The starting design was a 64-residue helical minibinder, modelled against an HTH luxR-type domain-containing protein from Actinomycetes.

Target sequence: MASLDAELNIEAANADFFRHVARPSREICGQSIYDVLHPSARNILPKHFSHLSDGHGSRFVERVVAKRGHDRVFSTELTGIAVRGEGDTISGVVVLMTPDDDLSEAAPAPEPAPLLTALDARILEGVATGASTIQMASRLYLSRQGVEYHVGLMLRRFKAPNRAALVSRAYSMGVFTVGSWPPRALPDFVK

Starting binder sequence: SPDRIERIARKLSALVEDPDSSPETLRDIRRSALRMLEENGDDRLARRMAEAMITLADELEERQ

Predicted complex (target, then binder):
């Protein structure tokens, strides 16, 4: 368990929390809760924290991917419980991690995805929705050759042999949120 | 004692995992959390966990 302040910075945590994230107190305390979570959490958790702040509930339960040390990830349920001060104002949040599996089975963190220009993000989203080269060229005011050039660059940067593999690697690296349609590149991956 | 934080954490974890507590159990949890606040007011993590126990007990009672 960890306690967060109203800005979602970690104030304090117990031994189990430090054991889950495999990082010492001096690295964690004072840091954002997002520093111990996979970047995909930045598109999932803000709505939950906003609902706590608005008084639309006292807790949430959400499945997220968390970091273990600097090179591993694990899936966990994250429970957040509002702590209210005087009036209805949130003074903090208590979070509980419940890992889905034994932490000895934590997976290697995926390679960081390349940073995308806004144009490359739109092309990647087009590929992920099944848009043709001609459709993307028309929408983005490019020639077909221009679209193919940018797709080719992304194939090399993502180390993907084809468009299907490019989309698969974009999901694997956390560029897209699973379960969202249409796919949108998360802001953390766009210049 | 050094295991006081862990005792509080176990109580809060149990409440999170078992929301079907009886009204009597929820009242006992709230009373225990209030006592923890009095005994542990100088420990931020203990205080926060006890406050969260009260929040959760209140929510579960409202569902009844």
């Amino acid at each position: 368990m960890a306690s967060l302040d109203a800005e979602l910075n970690i104030e304090a945590a117990n031994a189990d929390f430090f054991r889950h994230v495999a990082r010492p107190s001096r690295e964690i305390c004072g840091q954002s809760i997002y520093d111990v979570l996979h970047p995909s959490a930045r598109n999932i958790l803000p709505k939950h924290f906003s609902h706590l702040s608005d008084g639309h509930g006292s807790r949430f339960v959400e499945r997220v991917v968390a970091k273990r040390g600097h090179d591993r990830v694990f899936s966990t349920e994250l429970t957040g419980i509002a702590v209210r001060g005087e009036g209805d104002t949130i003074s903090g949040v208590v979070v509980l991690m419940t890992p889905d599996d034994d932490l000895s089975e934590a997976a290697p963190a995926p390679e960081p995805a390349p940073l995308l220009t806004a144009l490359d993000a739109r092309i990647l989203e087009g590929v992920a929705t099944g848009a043709s080269t001609i459709q993307m060229a028309s929408r983005l005011y490019l020639s077909r050759q221009g679209v193919e050039y940018h797709v080719g660059l992304m194939l090399r940067r993502f180390k993907a042999p084809n468009r299907a593999a490019l989309v698969s690697r974009a999901y694997s690296m956390g560029v897209f949120t699973v379960g969202s349609w249409p796919p949108r590149a998360l802001p953390d991956f766009v210049k | 004692s050094p295991d006081r934080i862990e005792r509080i954490a176990r109580k809060l974890s149990a409440l999170v995992e078992d929301p079907d507590s009886s009204p009597e159990t929820l009242r006992d949890i709230r009373r225990s959390a209030l006592r923890m606040l009095e005994e542990n007011g100088d420990d931020r993590l203990a205080r926060r966990m006890a406050e969260a126990m009260i929040t959760l007990a209140d929510e579960l009672e409202e569902r009844q």

Every structure and binding outcome described here was computed, not measured. Binder helices 1 and 3 lay across the target's strands and adjoining loops. Leu12 and Ala52 met a hydrophobic patch around target Ile81, Leu45 covered target Ala12 to Asn14, and Arg48 formed a salt bridge with target Glu11. Each round began from the best design so far, called the parent.

In round 1, serine 13 to asparagine, arginine 44 to lysine, methionine 49 to leucine and leucine 56 to asparagine were evaluated together, and the prediction was strongly unfavorable. The variant could not be placed reliably on the target. Leu56 had rested against target Arg59, and polar asparagine may have replaced that packing poorly, though any of the substitutions could have contributed.

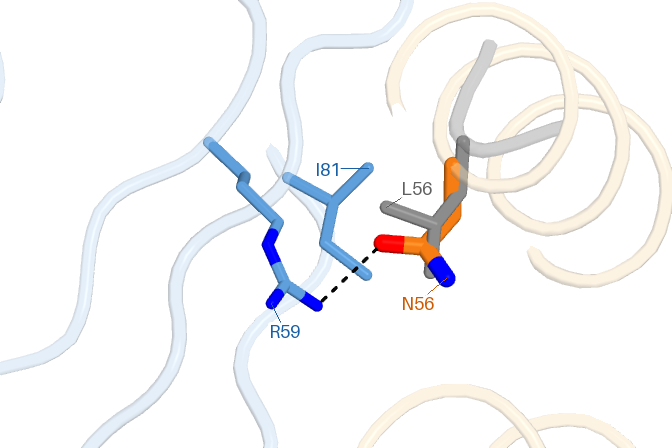
Leucine 56 to asparagine near target Arg59 and Ile81, with the old side chain gray, the new one orange and target residues blue. Each close-up shows one of several predicted models, with close polar atoms joined by dashes; the description keeps to bonds found in a majority of the models.

Round 2 considered alanine 9 to glutamine with arginine 48 to leucine, which greatly worsened predicted binding. No dependable binding arrangement emerged. Arg48 had paired with target Glu11 and hydrogen-bonded to target Ser91, and a leucine side chain can do neither.

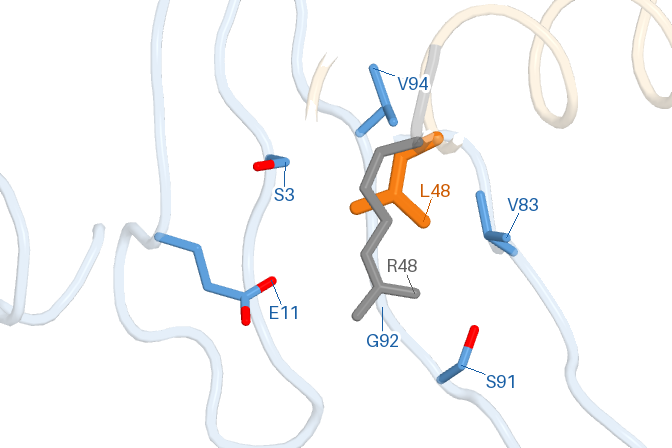
Arginine 48 to leucine near target Ser3, Glu11 and Ser91.

Introduced into the parent in round 3, glutamate 6 to arginine and arginine 44 to lysine produced a large loss in predicted binding. The contacts did not explain it: position 6 shed a like-charge approach to target Asp16, and Lys44 gained a salt bridge with target Glu11.

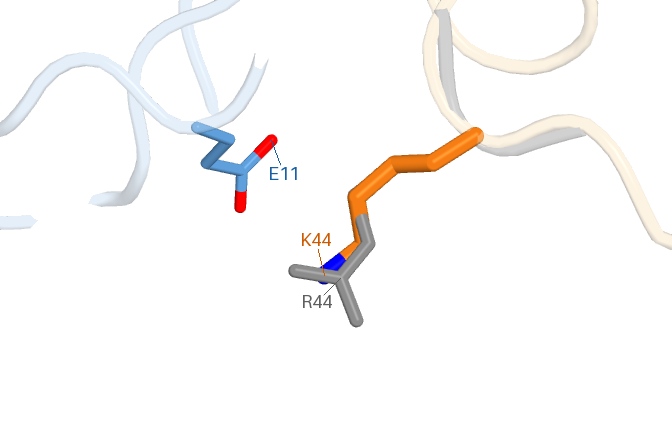
Arginine 44 to lysine beside target Glu11.

After proline 19 to phenylalanine, alanine 52 to threonine, glutamate 59 to aspartate and leucine 60 to glutamine in round 4, the predicted affinity was far lower. The binder's placement became uncertain. Ala52 had fitted against target Ile81 and Val94, where branched threonine perhaps lacked room.

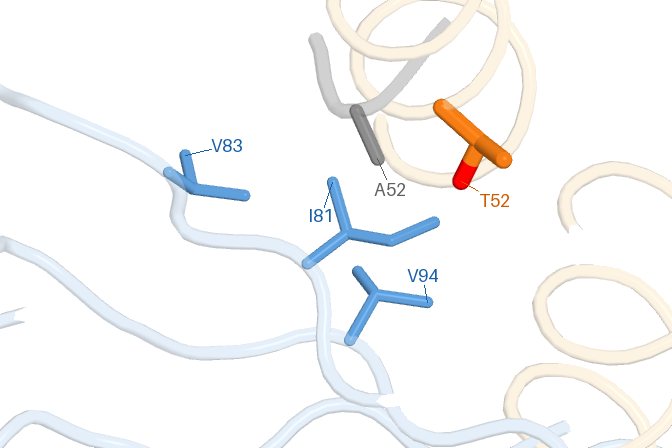
Alanine 52 to threonine, laid onto the parent's pose, near target Ile81, Val83 and Val94.

In round 5, predicted engagement of the target by the variant carrying alanine 9 to glutamate, serine 13 to alanine, serine 21 to proline and methionine 49 to valine intensified. Ala9 had only grazed target Met1 and Asn14, whereas the longer Glu9 packed against both and hydrogen-bonded to the asparagine. Val49 kept the contact with target Met1, Ala13 stayed marginal, and Pro21 made no lasting contact. Elsewhere, Glu59 gained a hydrogen bond to the backbone of target Ser58. The reach of Glu9 was a plausible cause but was not isolated. All four substitutions passed into the new parent.

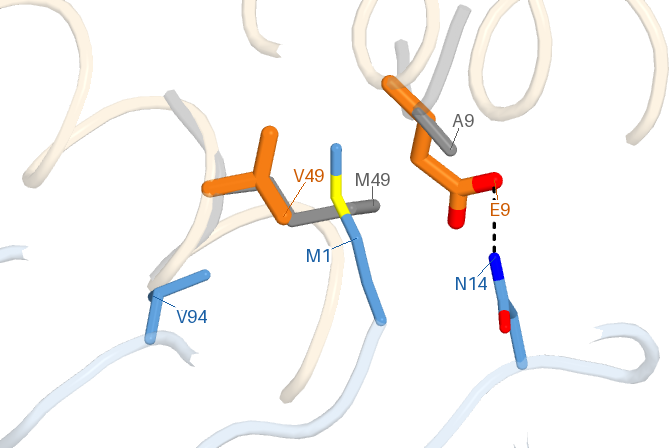
Alanine 9 to glutamate and methionine 49 to valine near target Met1, Asn14 and Val94.

With arginine 48 to glutamine and alanine 52 to tryptophan in round 6, the binder was predicted to hold the target far less tightly. It found no convincing position. Glutamine lacked the charge that had paired with target Glu11, and tryptophan was probably too bulky beside target Ile81 and Val94.

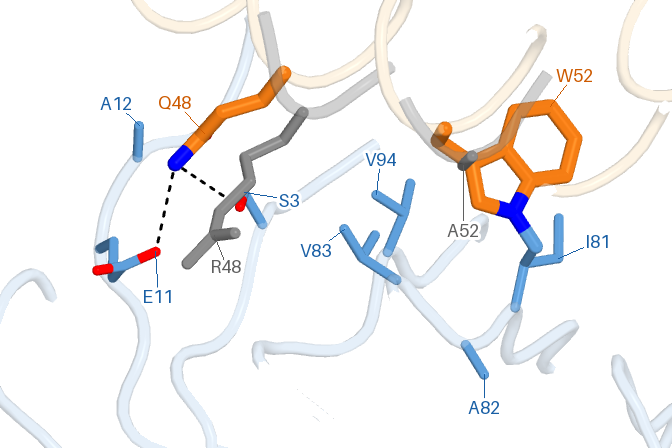
Arginine 48 to glutamine and alanine 52 to tryptophan near target Glu11, Ile81 and Val94.

Round 7 evaluated alanine 13 to asparagine with arginine 48 to glutamate, and the computed call was strongly unfavorable. Asn13 gained a hydrogen bond to target Thr98, but Glu48 lost the bonds to target Ser91 and set a negative charge beside target Glu11. Leu12 also came off target Met1 and Ile81. The charge reversal seemed the likelier cause.

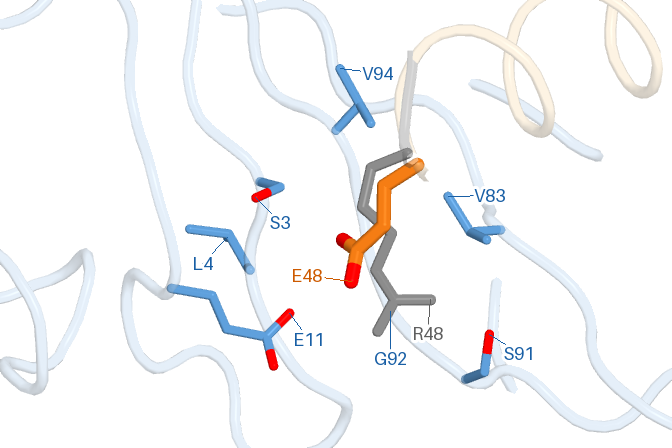
Arginine 48 to glutamate near target Ser3, Glu11 and Ser91.

Round 8 considered glutamate 9 to glutamine with valine 16 to alanine, which worsened predicted binding. Gln9 added hydrogen bonds to target Asp16 and the backbone of target Met1. However, Ala16 only brushed target Thr79, where valine had packed, and Leu12 lost target Met1. The extra hydrogen bonds may not have repaid the lost packing.

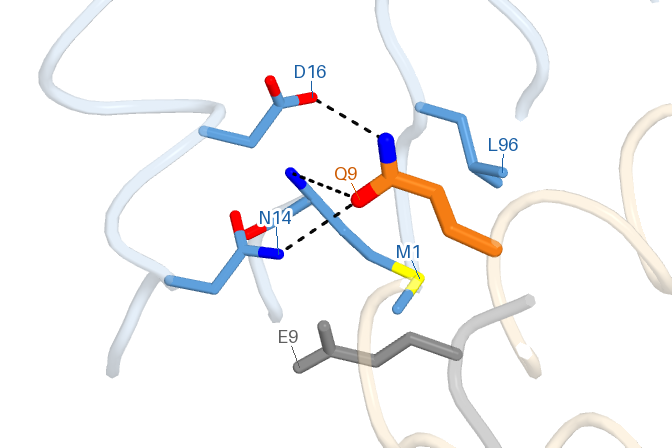
Glutamate 9 to glutamine near target Met1, Asn14, Asp16 and Leu96.

Introduced in round 9, glutamate 9 to glutamine, valine 16 to alanine, leucine 34 to glutamate and arginine 44 to tyrosine produced a loss in modelled binding. Gln9 bonded as before, Tyr44 hydrogen-bonded to target Glu11, and Glu34 made no steady contact. This time Ala16 did reach target Thr79, yet Leu12 again lost target Met1, hinting that Gln9 had disturbed its neighbor's packing.

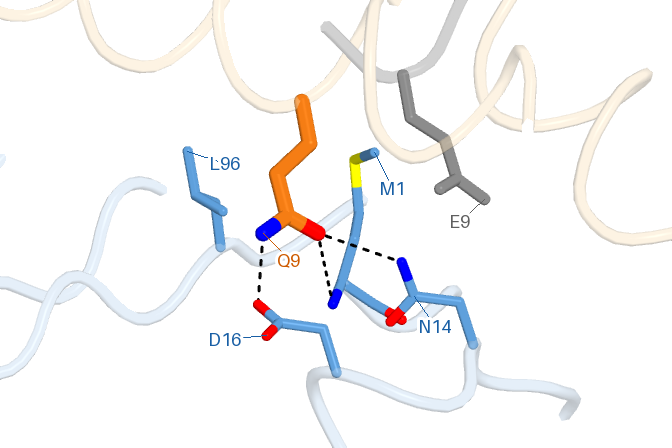
Glutamate 9 to glutamine among target Met1, Asn14, Asp16 and Leu96.

After leucine 12 to isoleucine and arginine 48 to tyrosine in round 10, the expected affinity was much lower. The complex could not be modelled with confidence. Tyrosine could not replace the salt bridge to target Glu11, and isoleucine's different branching may have fitted target Met1 and Ile81 less well.

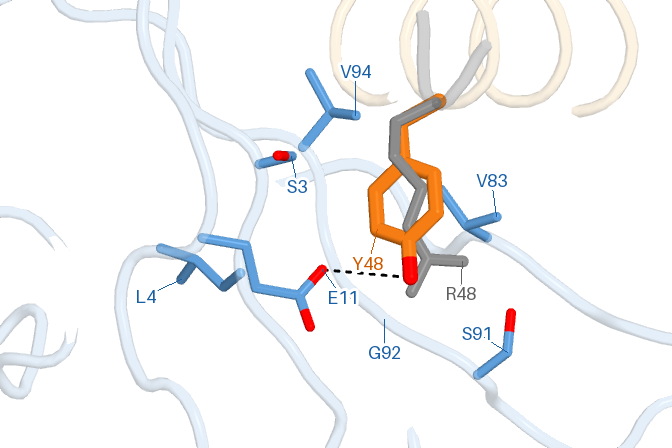
Arginine 48 to tyrosine near target Ser3, Glu11 and Ser91.

In round 11, modelled engagement by the variant with valine 16 to alanine and isoleucine 29 to asparagine strengthened. Ala16 gave up packing against target Thr79 but kept its backbone hydrogen bond to target Arg59, which the Leu15 backbone now also bonded. Asn29 had no steady target contact. The smaller residue at 16 may have let the helix end settle against the arginine, although an indirect effect of Asn29 remained possible. The result also pointed toward Gln9 as the liability in rounds 8 and 9. This variant became the parent.

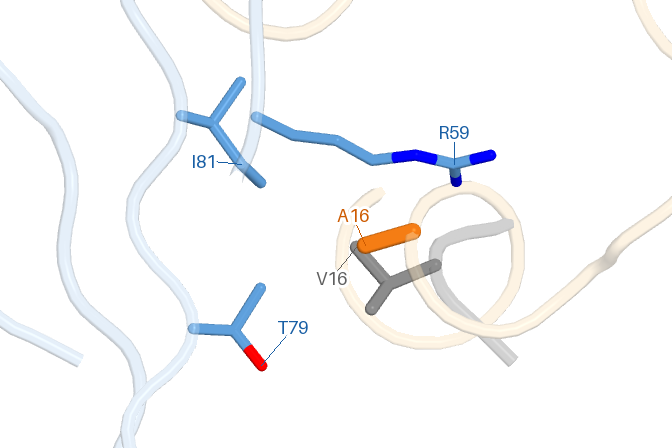
Valine 16 to alanine near target Arg59, Thr79 and Ile81.

With leucine 12 to valine, leucine 45 to methionine, glutamate 59 to aspartate and arginine 63 to glutamine in round 12, the binder appeared, as modelled, to bind far less tightly. Val12 lost target Ile81, Met45 traded target Ser3 and Asn14 for target Met1, and Asp59 lost target Gly57 and the bond to the backbone of target Ser58. Shorter reach at 12 and 59 plausibly outweighed removing the repulsion between Arg63 and target Arg59.

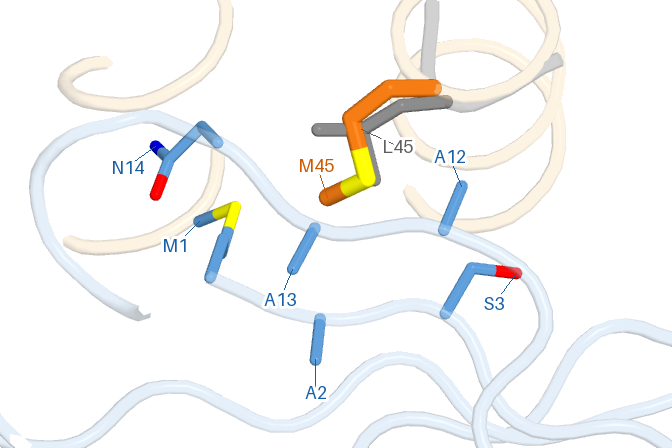
Leucine 45 to methionine near target Met1, Ser3, Ala12 and Asn14.

In round 13, leucine 60 to tyrosine and glutamate 62 to arginine were evaluated, and the predicted effect was neutral. Tyr60 packed against and hydrogen-bonded to target Arg59, which leucine had hardly reached, while Arg62 found no stable partner. Leu15 lost its bond to the same target arginine, so the changes may have cancelled. The parent was kept.

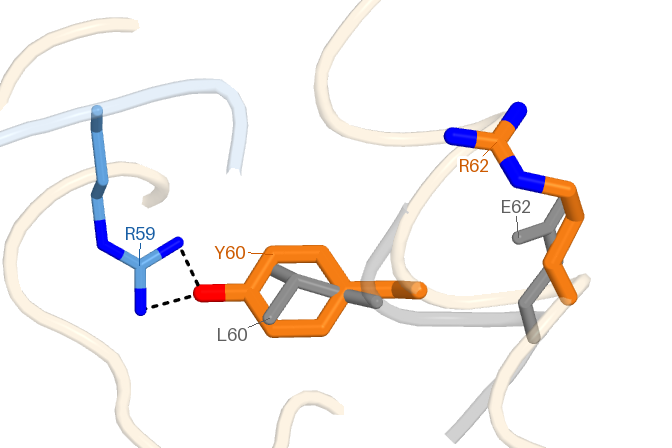
Leucine 60 to tyrosine and glutamate 62 to arginine, with target Arg59.

Round 14 considered arginine 44 to valine with leucine 60 to tyrosine, which left predicted binding about the same and was not adopted. Val44 preserved the packing against target Ala12, suggesting that charge there was dispensable. Tyr60 again engaged target Arg59, now without costing the Leu15 bond, so its added contacts seemed to be worth little.

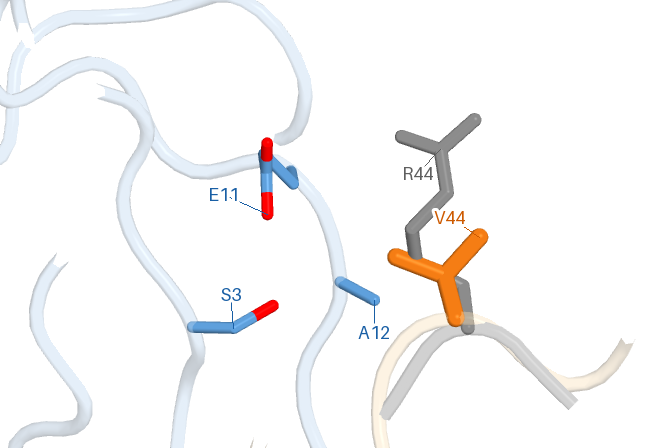
Arginine 44 to valine near target Ser3, Glu11 and Ala12.

Introduced into the parent in round 15, alanine 16 to valine and arginine 48 to glutamate produced a loss in predicted binding. Val16 regained target Thr79, while Leu15 lost its bond to target Arg59. Glu48 still lay against target Ser3 but bonded to neither Glu11 nor Ser91 of the target. Both substitutions may have contributed.

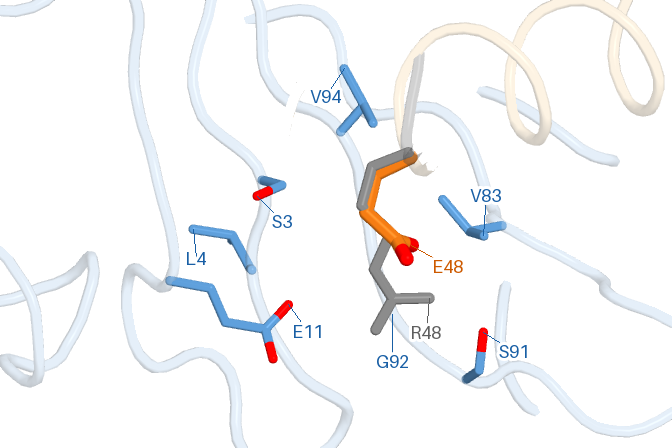
Arginine 48 to glutamate among target Ser3, Glu11, Val83 and Ser91.

After glutamate 9 to aspartate, leucine 15 to threonine, arginine 48 to leucine and valine 49 to alanine in round 16, the computed affinity was far lower. Leu48 packed against target Ser3 and Val83 without arginine's polar bonds. Asp9 sat near the like charge of target Asp16, Thr15 lost target Arg59, and Leu12 lost its packing, although Ala49 still touched target Met1. The damage was probably shared among several sites.

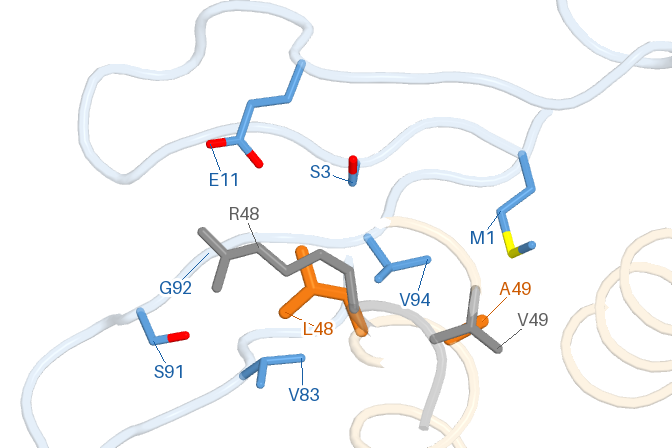
Arginine 48 to leucine and valine 49 to alanine near target Met1, Ser3, Glu11 and Val83.

In round 17, predicted engagement by the variant with glutamate 17 to alanine, aspartate 18 to asparagine, arginine 35 to glutamine and leucine 45 to phenylalanine persisted essentially unchanged. Phe45 covered much the same surface as leucine, exchanging target Ser3 for target Met1, which suggested room for a ring. The Asn18 backbone bonded to target Arg59, while Ala17 and Gln35 made little or no contact. The parent stayed.

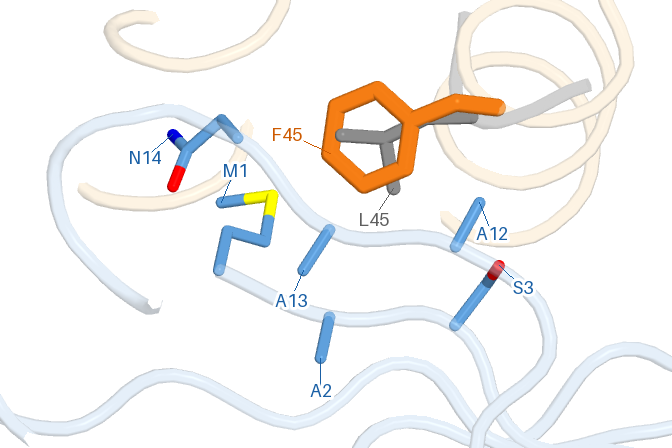
Leucine 45 to phenylalanine near target Met1, Ala2, Ala12 and Asn14.

With aspartate 20 to asparagine and alanine 46 to glycine in round 18, the binder was predicted to bind about as tightly. Neither position held a steady target contact before or after, and neither substitution was kept.

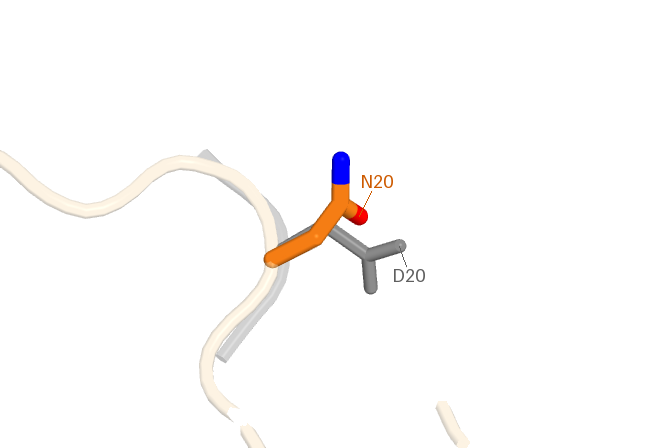
Aspartate 20 to asparagine, with no target residue close enough to draw.

The best design overall came from round 11, with a confidently modelled interface and far better predicted binding than the start. It carried Glu9, Ala13, Ala16, Pro21, Asn29 and Val49.

Final binder sequence: SPDRIERIERKLAALAEDPDPSPETLRDNRRSALRMLEENGDDRLARRVAEAMITLADELEERQ

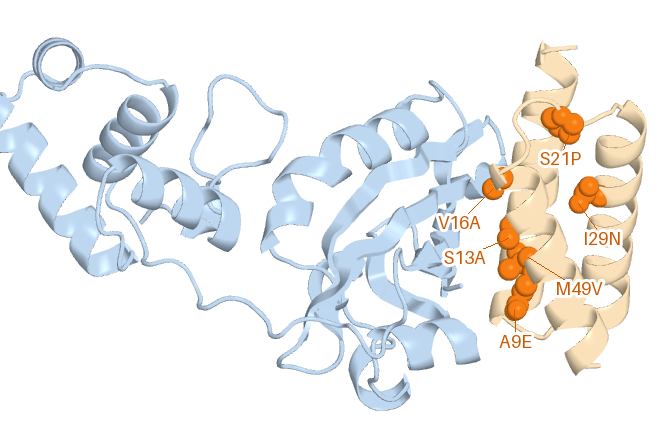
The final complex, with the target pale blue, the binder pale orange and side chains that differ from the start as orange spheres.

The predictions most consistently favored arginine at binder position 48, bridging target Glu11 and Ser91. Every variant that replaced it fared worse, though none changed it alone. Around it they favored a hydrophobic center: Leu12 reaching target Met1 and Ile81, Val49 on target Met1, small Ala52 against target Ile81 and Val94, Leu56 beside target Arg59 and Ile81, and leucine or phenylalanine at 45 over target Ala12 to Asn14. At the rim they favored glutamates at 9 and 59, long enough to pack against and bond to target Asn14 and Ser58 respectively, and alanine at 16, where the binder backbone met target Arg59. As far as combined substitutions could show, they disfavored a neutral or acidic residue at 48, added bulk at 52, a polar residue at 56, and shorter side chains at 9, 12 or 59.